Engineer: The target is a DUF4376 domain-containing protein from Pseudomonas.

Target sequence: MTDKYAVALGSGAVLPERENLILQAWGDVPVSHFQDEDVLNDCSFLDLKINKWEVNKQWSAQQESEPWIRMEILRGQALEDYLQNDGEMLRHATQHEALVVVELDEGGLDIDDFLLMRLISVFSERFKVYRFCDGYQEVHEEALASLPARNAVMERLVGCW

Starting minibinder: RRRPRSFLDERYRRRIQASVARESVERHLRAAAGDNEELRELARRLLRRFEQLLDEHEGDGRAAIAEFVDEKDRELDELRNRN

Backbone model:
Amino acid sequence: MTDKYAVALGSGAVLPERENLILQAWGDVPVSHFQDEDVLNDCSFLDLKINKWEVNKQWSAQQESEPWIRMEILRGQALEDYLQNDGEMLRHATQHEALVVVELDEGGLDIDDFLLMRLISVFSERFKVYRFCDGYQEVHEEALASLPARNAVMERLVGCW
Amino acid sequence: RRRPRSFLDERYRRRIQASVARESVERHLRAAAGDNEELRELARRLLRRFEQLLDEHEGDGRAAIAEFVDEKDRELDELRNRN
């Protein structure tokens, strides 16, 4: 089961710029991205992939070693459609103008759960974040207290662990 | 009303993955070659080989990179064994 997260953006909230989000979450690592607009706050999606093979070529030996992290940015009608279906439990949780739904695409290794949680921890500094596990439950700061710091990202990538 | 990405997801994902993989490999090879003319020529040949692997894998960048690295490792092993 792939973990899915929802980040709630209140009225007037602005997403961090892509490059700052990456730097804060993972540091200076090679990342590929794909988005539908030039400015992240205007986007309906942002897909991110850490190119582990560029750090240590041993990563390329594992076919599912570089999953995409997919972010769907839901506003307006797309948000309403989501709240009527998959996101019903979030409708009453907080006031929100937008939701960012974050999940790993297919595949991934144990390190990818860590990489996803690093990204979630950056969002949690400014926004309420919910984890989907038989419904959405708020992710509190205590749940992230044991998460290794940003500098562990490069260490694990170099070590291929 | 926004079209669900899942309907076009597989074909669309393949095209994006292929483009991103090519850019990643090209960037890596250019960095390794630096300003050395002979290494730049080698990098161009390696990139052309990678593009062939992308075609063989129908745009699956992950699979193409895995085979690319494995192929070069095998070639290096063969060279060492000849000596």

Analyst: Every structure and effect here is a prediction, and none rests on a binding measurement.

Engineer: The first trial changes the binder's A to L at position 66, in helix 3. How does it fare?

Analyst: It underperforms in silico, and the starting design remains the template. The alanine only grazes the target's S60. Leucine may be too large there, but the variant has no reliable pose, so that is a guess.

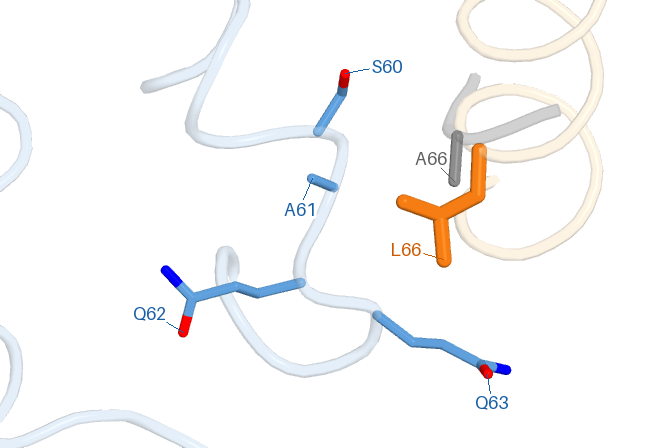
A to L at position 66, laid onto the earlier pose near target S60 and Q63, with the old side chain gray, the new one orange and target residues blue. In every panel, a dashed line is a polar contact in that particular model; the description keeps to bonds found in a majority of the models.

Engineer: What about R to Q at position 62, in the same helix?

Analyst: That is predicted to improve binding and becomes the template. The arginine rests against the target's E64. In a shifted pose, glutamine keeps that contact and adds hydrogen bonds to target S65 and the backbone of the target's own Q62. A neutral amide can both donate and accept hydrogen bonds, which may suit this polar stretch.

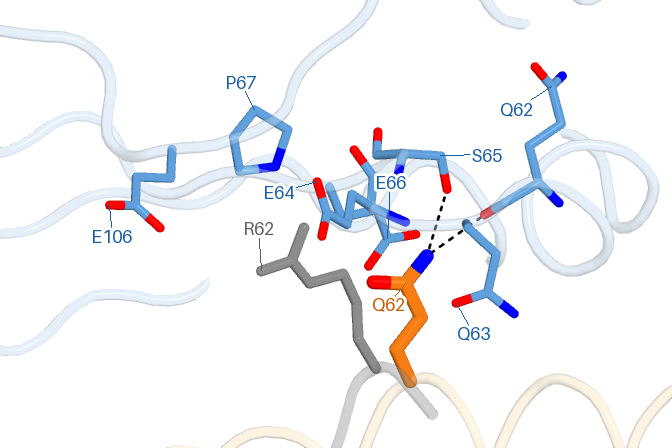
R to Q at position 62, with target Q62, E64 and S65.

Engineer: And V to A at position 20, in helix 1?

Analyst: It is predicted to boost binding greatly, so it joins the template. Both side chains touch the target's W68, but with alanine the pose shifts, and the binder's F7, in the N-terminal loop, gains contacts with target I69, R70 and D105. The smaller residue probably lets the helix settle so that the loop can reach the target.

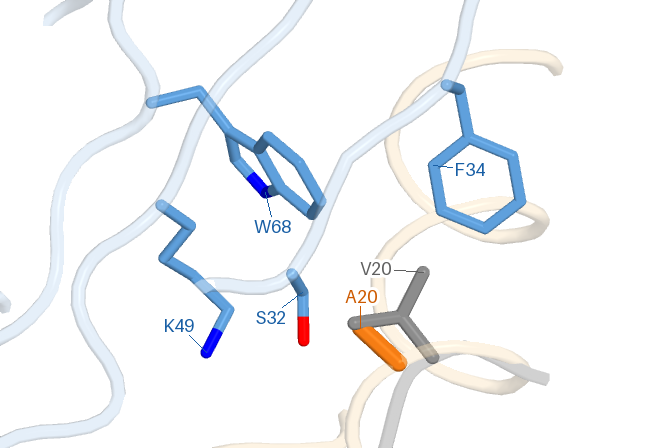
V to A at position 20, with target F34 and W68.

Engineer: Suppose we pair V to L at position 25 with I to L at position 65.

Analyst: The pair underperforms badly in silico and is dropped. These residues, in helices 1 and 3, meet the target's W53 both before and after. However, binder V69 loses W53 and binder F7 loses target I69. The fit around the tryptophan may depend on shape as well as hydrophobicity, though neither leucine can be blamed alone.

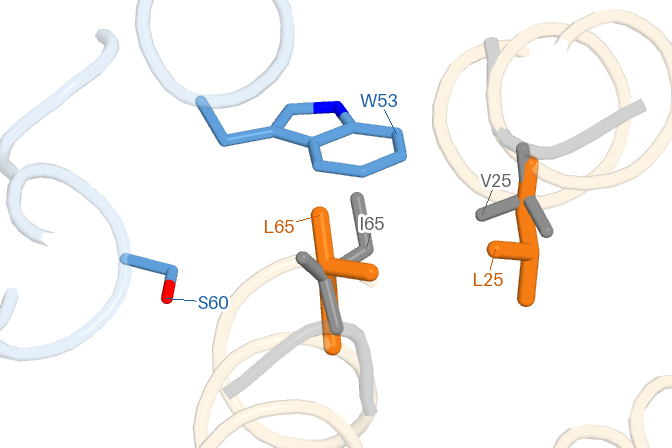
V to L at position 25 and I to L at position 65, with target W53 and S60.

Engineer: How about F to L at position 7 with V to L at position 69?

Analyst: Together they are predicted to be very harmful, and the template stands. The binder's F7 lies against target W68, I69, R70 and E103 through D105, whereas leucine finds no lasting contact. At binder position 69, in helix 3, leucine keeps target K57 but loses W53.

The pose shifts, costing the hydrogen bonds from binder Y12 to target D47 and from binder S24 to target W53 and E54. Binder R3 gains a salt bridge to D47, apparently too little to compensate.

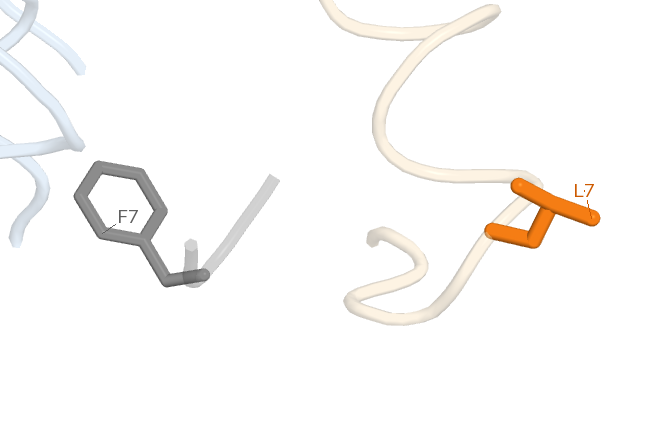
F to L at position 7, with the old binder laid onto the new pose and no target residue near enough to draw.

Engineer: What happens with S to T at position 24 and Q to A at position 62?

Analyst: They are predicted to impair binding severely, so neither is kept. The serine in helix 1 hydrogen-bonds to target W53 and E54, while threonine merely touches them. Alanine gives up the glutamine's contacts around target S65. The pose moves, and binder F7 and V69 lose some packing. The lost hydrogen bonds may matter, but the two changes cannot be separated.

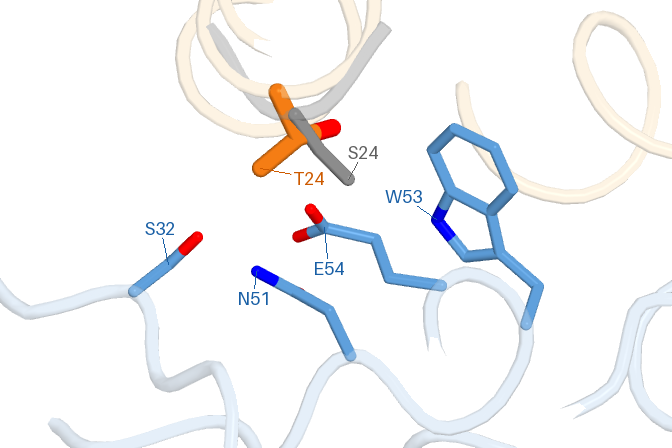
S to T at position 24, with target N51, W53 and E54.

Engineer: Next comes R to Y at position 5, with Q to N at position 62.

Analyst: That combination is predicted to be harmless, with no gain, so the template stays. The loop arginine has no stable partner, and tyrosine just brushes target E106. The shorter asparagine loses the glutamine's hydrogen bonds and only skims target K49 and E66. Meanwhile binder R3 forms a salt bridge with target E103, and binder L8 reaches target D105. Either these gains compensate, or the glutamine's bonds are dispensable.

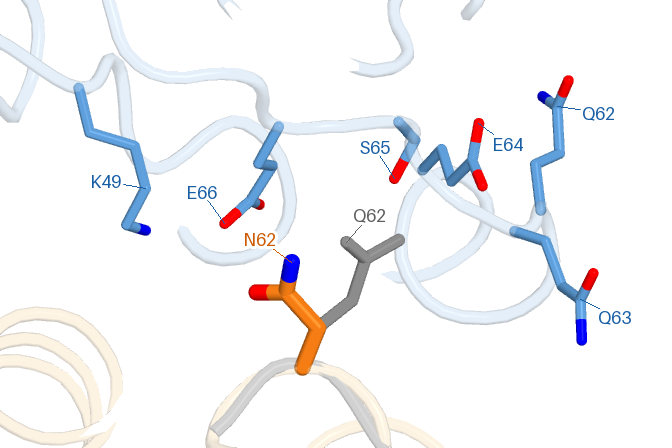
Q to N at position 62, with target K49, S65 and E66.

Engineer: What does R to H at position 1 do?

Analyst: It is predicted to diminish binding and is left out. The terminal arginine only brushes target D86, and histidine has no lasting partner. Elsewhere, binder Q62 trades packing against target E64 for a backbone hydrogen bond to E66. Less positive charge facing an acidic target could matter, but the contacts explain little.

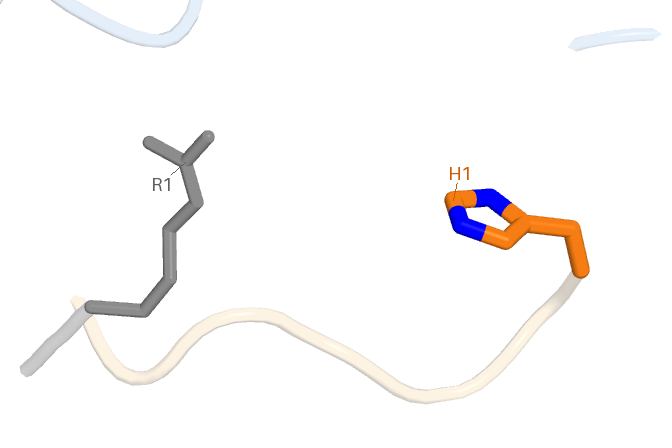
R to H at position 1, with the old binder laid onto the new pose and no target residue within drawing range.

Engineer: And P to H at position 4, in the same loop?

Analyst: It performs about the same in silico, leaving the template as it is. Neither residue holds a contact with the target. Binder F7 loses target I69 at no evident cost, so that particular contact seems expendable.

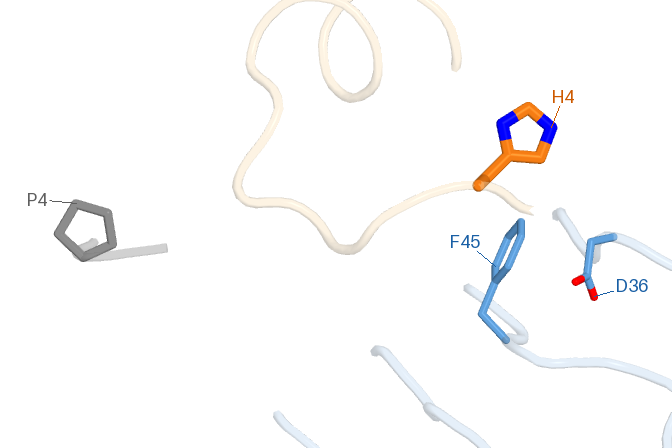
P to H at position 4, with the old binder laid onto the new pose, near target D36 and F45.

Engineer: What about E to A at position 23, in helix 1?

Analyst: That is predicted to be strongly harmful, and the glutamate stays. It makes only glancing contact with target S32, yet with alanine the binder adopts a different pose, where this position grazes target S65. The glutamate may favor the template's orientation, but its direct contact does not account for so large an effect.

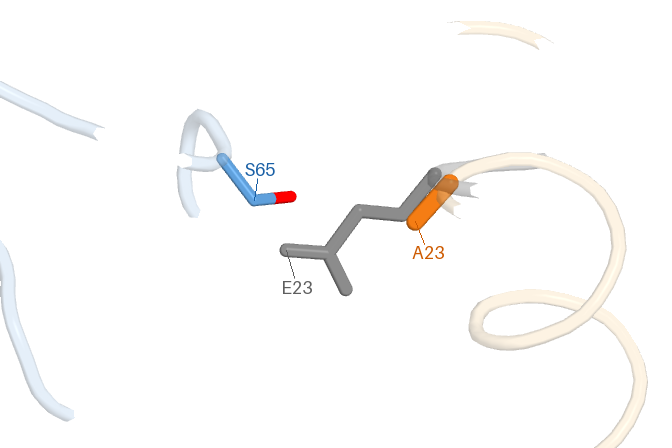
E to A at position 23, with the old binder laid onto the new pose, near target S65.

Engineer: Take I to N at position 16, also in helix 1.

Analyst: The variant underperforms in silico and is set aside. Isoleucine spans the target's F34 and W68, while asparagine retains only F34. Binder A20 picks up F34, but binder F7 loses target I69, R70 and D105. A polar amide is probably a poor match for these aromatic rings.

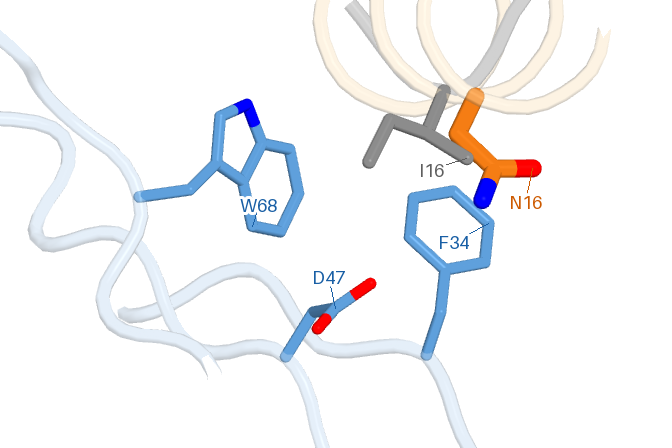
I to N at position 16, with target F34, D47 and W68.

Engineer: How does F to K at position 7 compare?

Analyst: It is predicted to impair binding, so phenylalanine stays. Lysine might seem suited to the target's E103 and D105, but it keeps none of the ring's contacts. The pose shifts, binder Y12 loses its hydrogen bond to target D47, and binder R5 comes near the like-charged target R70. Leucine also fails to engage here, suggesting that this patch favors a broad, flat side chain.

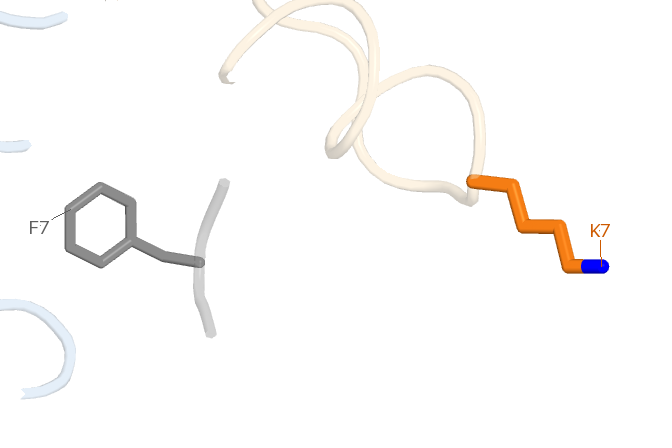
F to K at position 7, with the old binder laid onto the new pose and no target residue close enough to show.

Engineer: Now combine P to H at position 4 with D to P at position 70.

Analyst: This outperforms the template in silico, and both changes carry forward. The histidine just reaches target E106, while binder position 70, in helix 3, has no steady contact as either residue. Binder L8 gains target D105, binder S24 nestles against target W53, and binder Q62 bonds to the backbone of target S65.

Since the histidine alone is neutral, the proline probably drives the gain, alone or with it. Proline tends to bend helices and might reposition this one, but the contacts do not establish that.

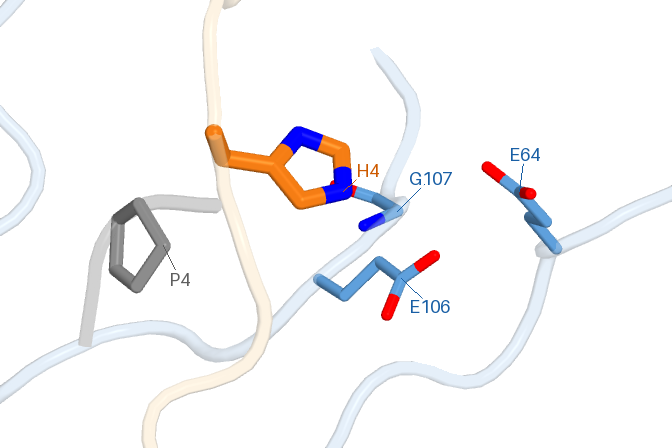
P to H at position 4, with the old binder laid onto the new pose, near target E64, E106 and G107.

Engineer: What about H to F at position 28, in helix 1?

Analyst: It is predicted to be harmless but no better, so it is not adopted. Either ring leans on the target's W53, which suggests that histidine's polar atoms are not needed for the contact.

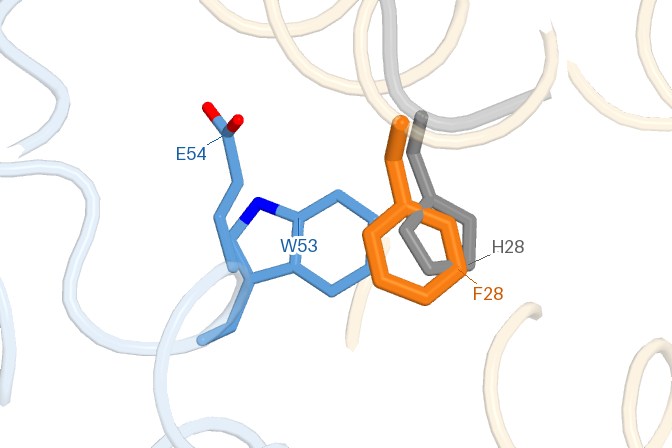
H to F at position 28, with target W53 and E54.

Engineer: And H to L at position 28?

Analyst: Predicted binding is essentially unchanged, as is the template. Leucine also meets the target's W53, so this position apparently needs no aromatic ring either.

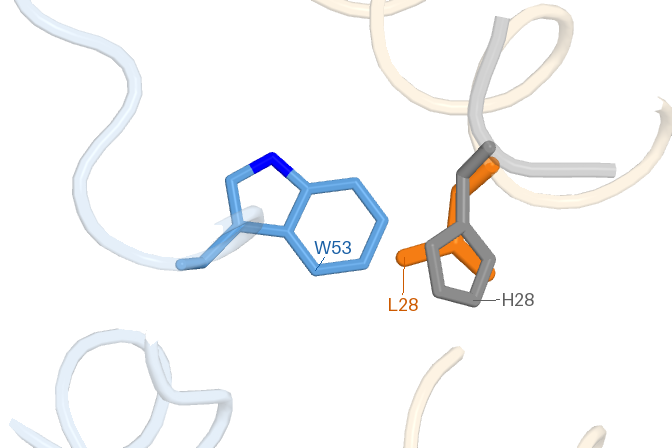
H to L at position 28, with target W53.

Engineer: Suppose R to W at position 13 accompanies H to F at position 28.

Analyst: They come out level with the template in silico and are not kept. The arginine in helix 1 forms a salt bridge with target D105, whereas tryptophan lies against target W68 and R70. The phenylalanine touches target W53 and E54.

As the pose shifts, binder Y12 gains target F34, but binder S6 loses its hydrogen bond to D105 and binder F7 loses target E103 and L104. With phenylalanine neutral alone, the tryptophan's new packing seems to offset the losses.

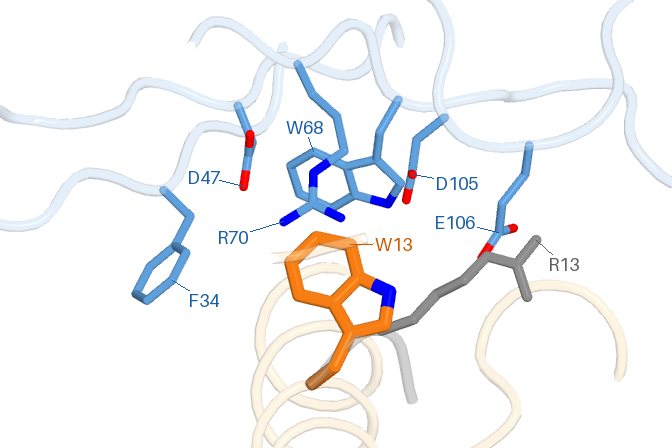
R to W at position 13, with target W68, R70 and D105.

Engineer: What follows from S to E at position 6 and Q to R at position 62?

Analyst: They are predicted to diminish binding sharply, and both are discarded. The loop serine hydrogen-bonds to target D105 and touches E106. Glutamate does neither, perhaps because those acids repel it. The pose shifts, and binder F7 and L8 lose some packing.

Arginine still hydrogen-bonds nearby, to target S65 and the backbone of target W59 and Q62. However, it also trails glutamine when the two are compared alone, so both changes may contribute.

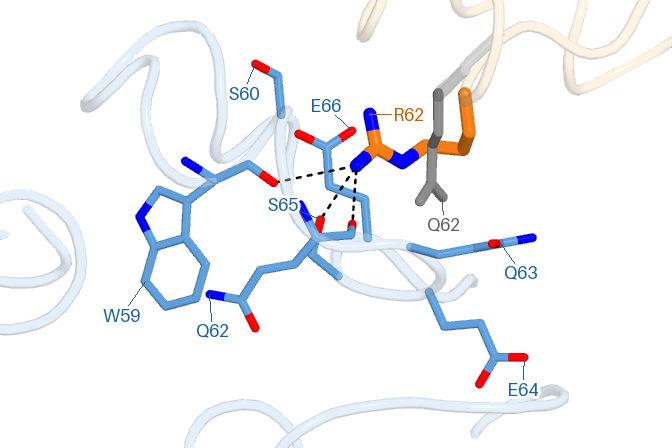
Q to R at position 62, with target W59, Q62, S65 and E66.

Engineer: And I to H at position 16?

Analyst: That is predicted to be harmful, so isoleucine remains. Like asparagine, histidine keeps target F34 but loses W68. In the shifted pose, binder S6 loses its bond to target D105, binder F7 loses target E103 and L104, and binder R13 approaches the positive target R70. Both substitutions suggest that a nonpolar residue spanning the two rings helps hold the binder's loop in place.

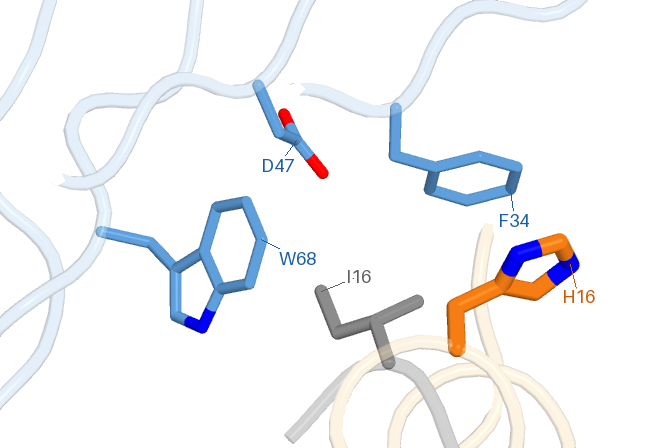
I to H at position 16, with target F34, D47 and W68.

Engineer: Which design comes out best overall?

Analyst: The one carrying P to H at position 4, V to A at position 20, R to Q at position 62 and D to P at position 70. It far outperforms the start in silico, and its predicted interface is confident.

Final sequence: RRRHRSFLDERYRRRIQASAARESVERHLRAAAGDNEELRELARRLLRRFEQLLDEHEGDGQAAIAEFVPEKDRELDELRNRN

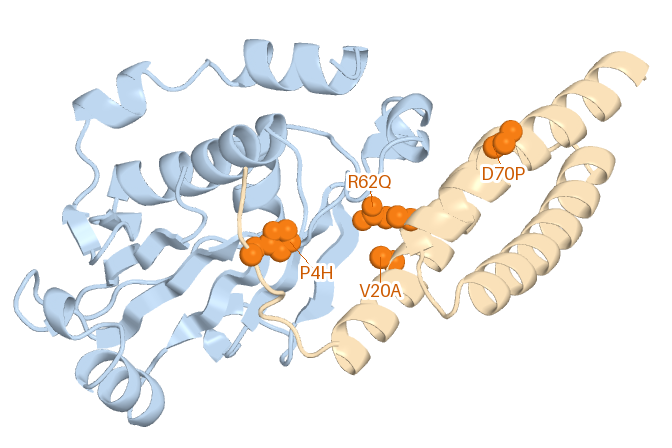
The whole final complex, with the target pale blue, the binder pale orange and the side chains that differ from the start as orange spheres.

Engineer: So what does this target want from a binder?

Analyst: The predictions favor nonpolar cover for the target's F34 and W68, with isoleucine at binder position 16 and a small alanine at 20. Beside that, they favor a binder loop lying along target R70 and E103 through E106, with a hydrogen-bonding serine at 6, an aromatic ring at 7 and leucine at 8. Binder Y12 bonds to target D47, and binder R13 pairs with target D105, although tryptophan is tolerated at 13.

Around the target's W53, they favor keeping the binder's branched V25, I65 and V69, plus S24 for hydrogen bonding, while position 28 accepts histidine, phenylalanine or leucine. Salt bridges from binder R27 to target E54 and binder D73 to target K57 flank this patch, though no trial tests them. Glutamine at binder position 62 suits the backbone of target E64 through E66, and proline at 70 appears to help indirectly.

The predictions argue against polar residues at binder position 16, losing the ring at 7 or replacing R1 or E23 just because their contacts look faint. More tentatively, they disfavor added bulk at 66, leucine swaps at 25, 65 and 69, and a negative charge at 6, facing the target's acidic loop.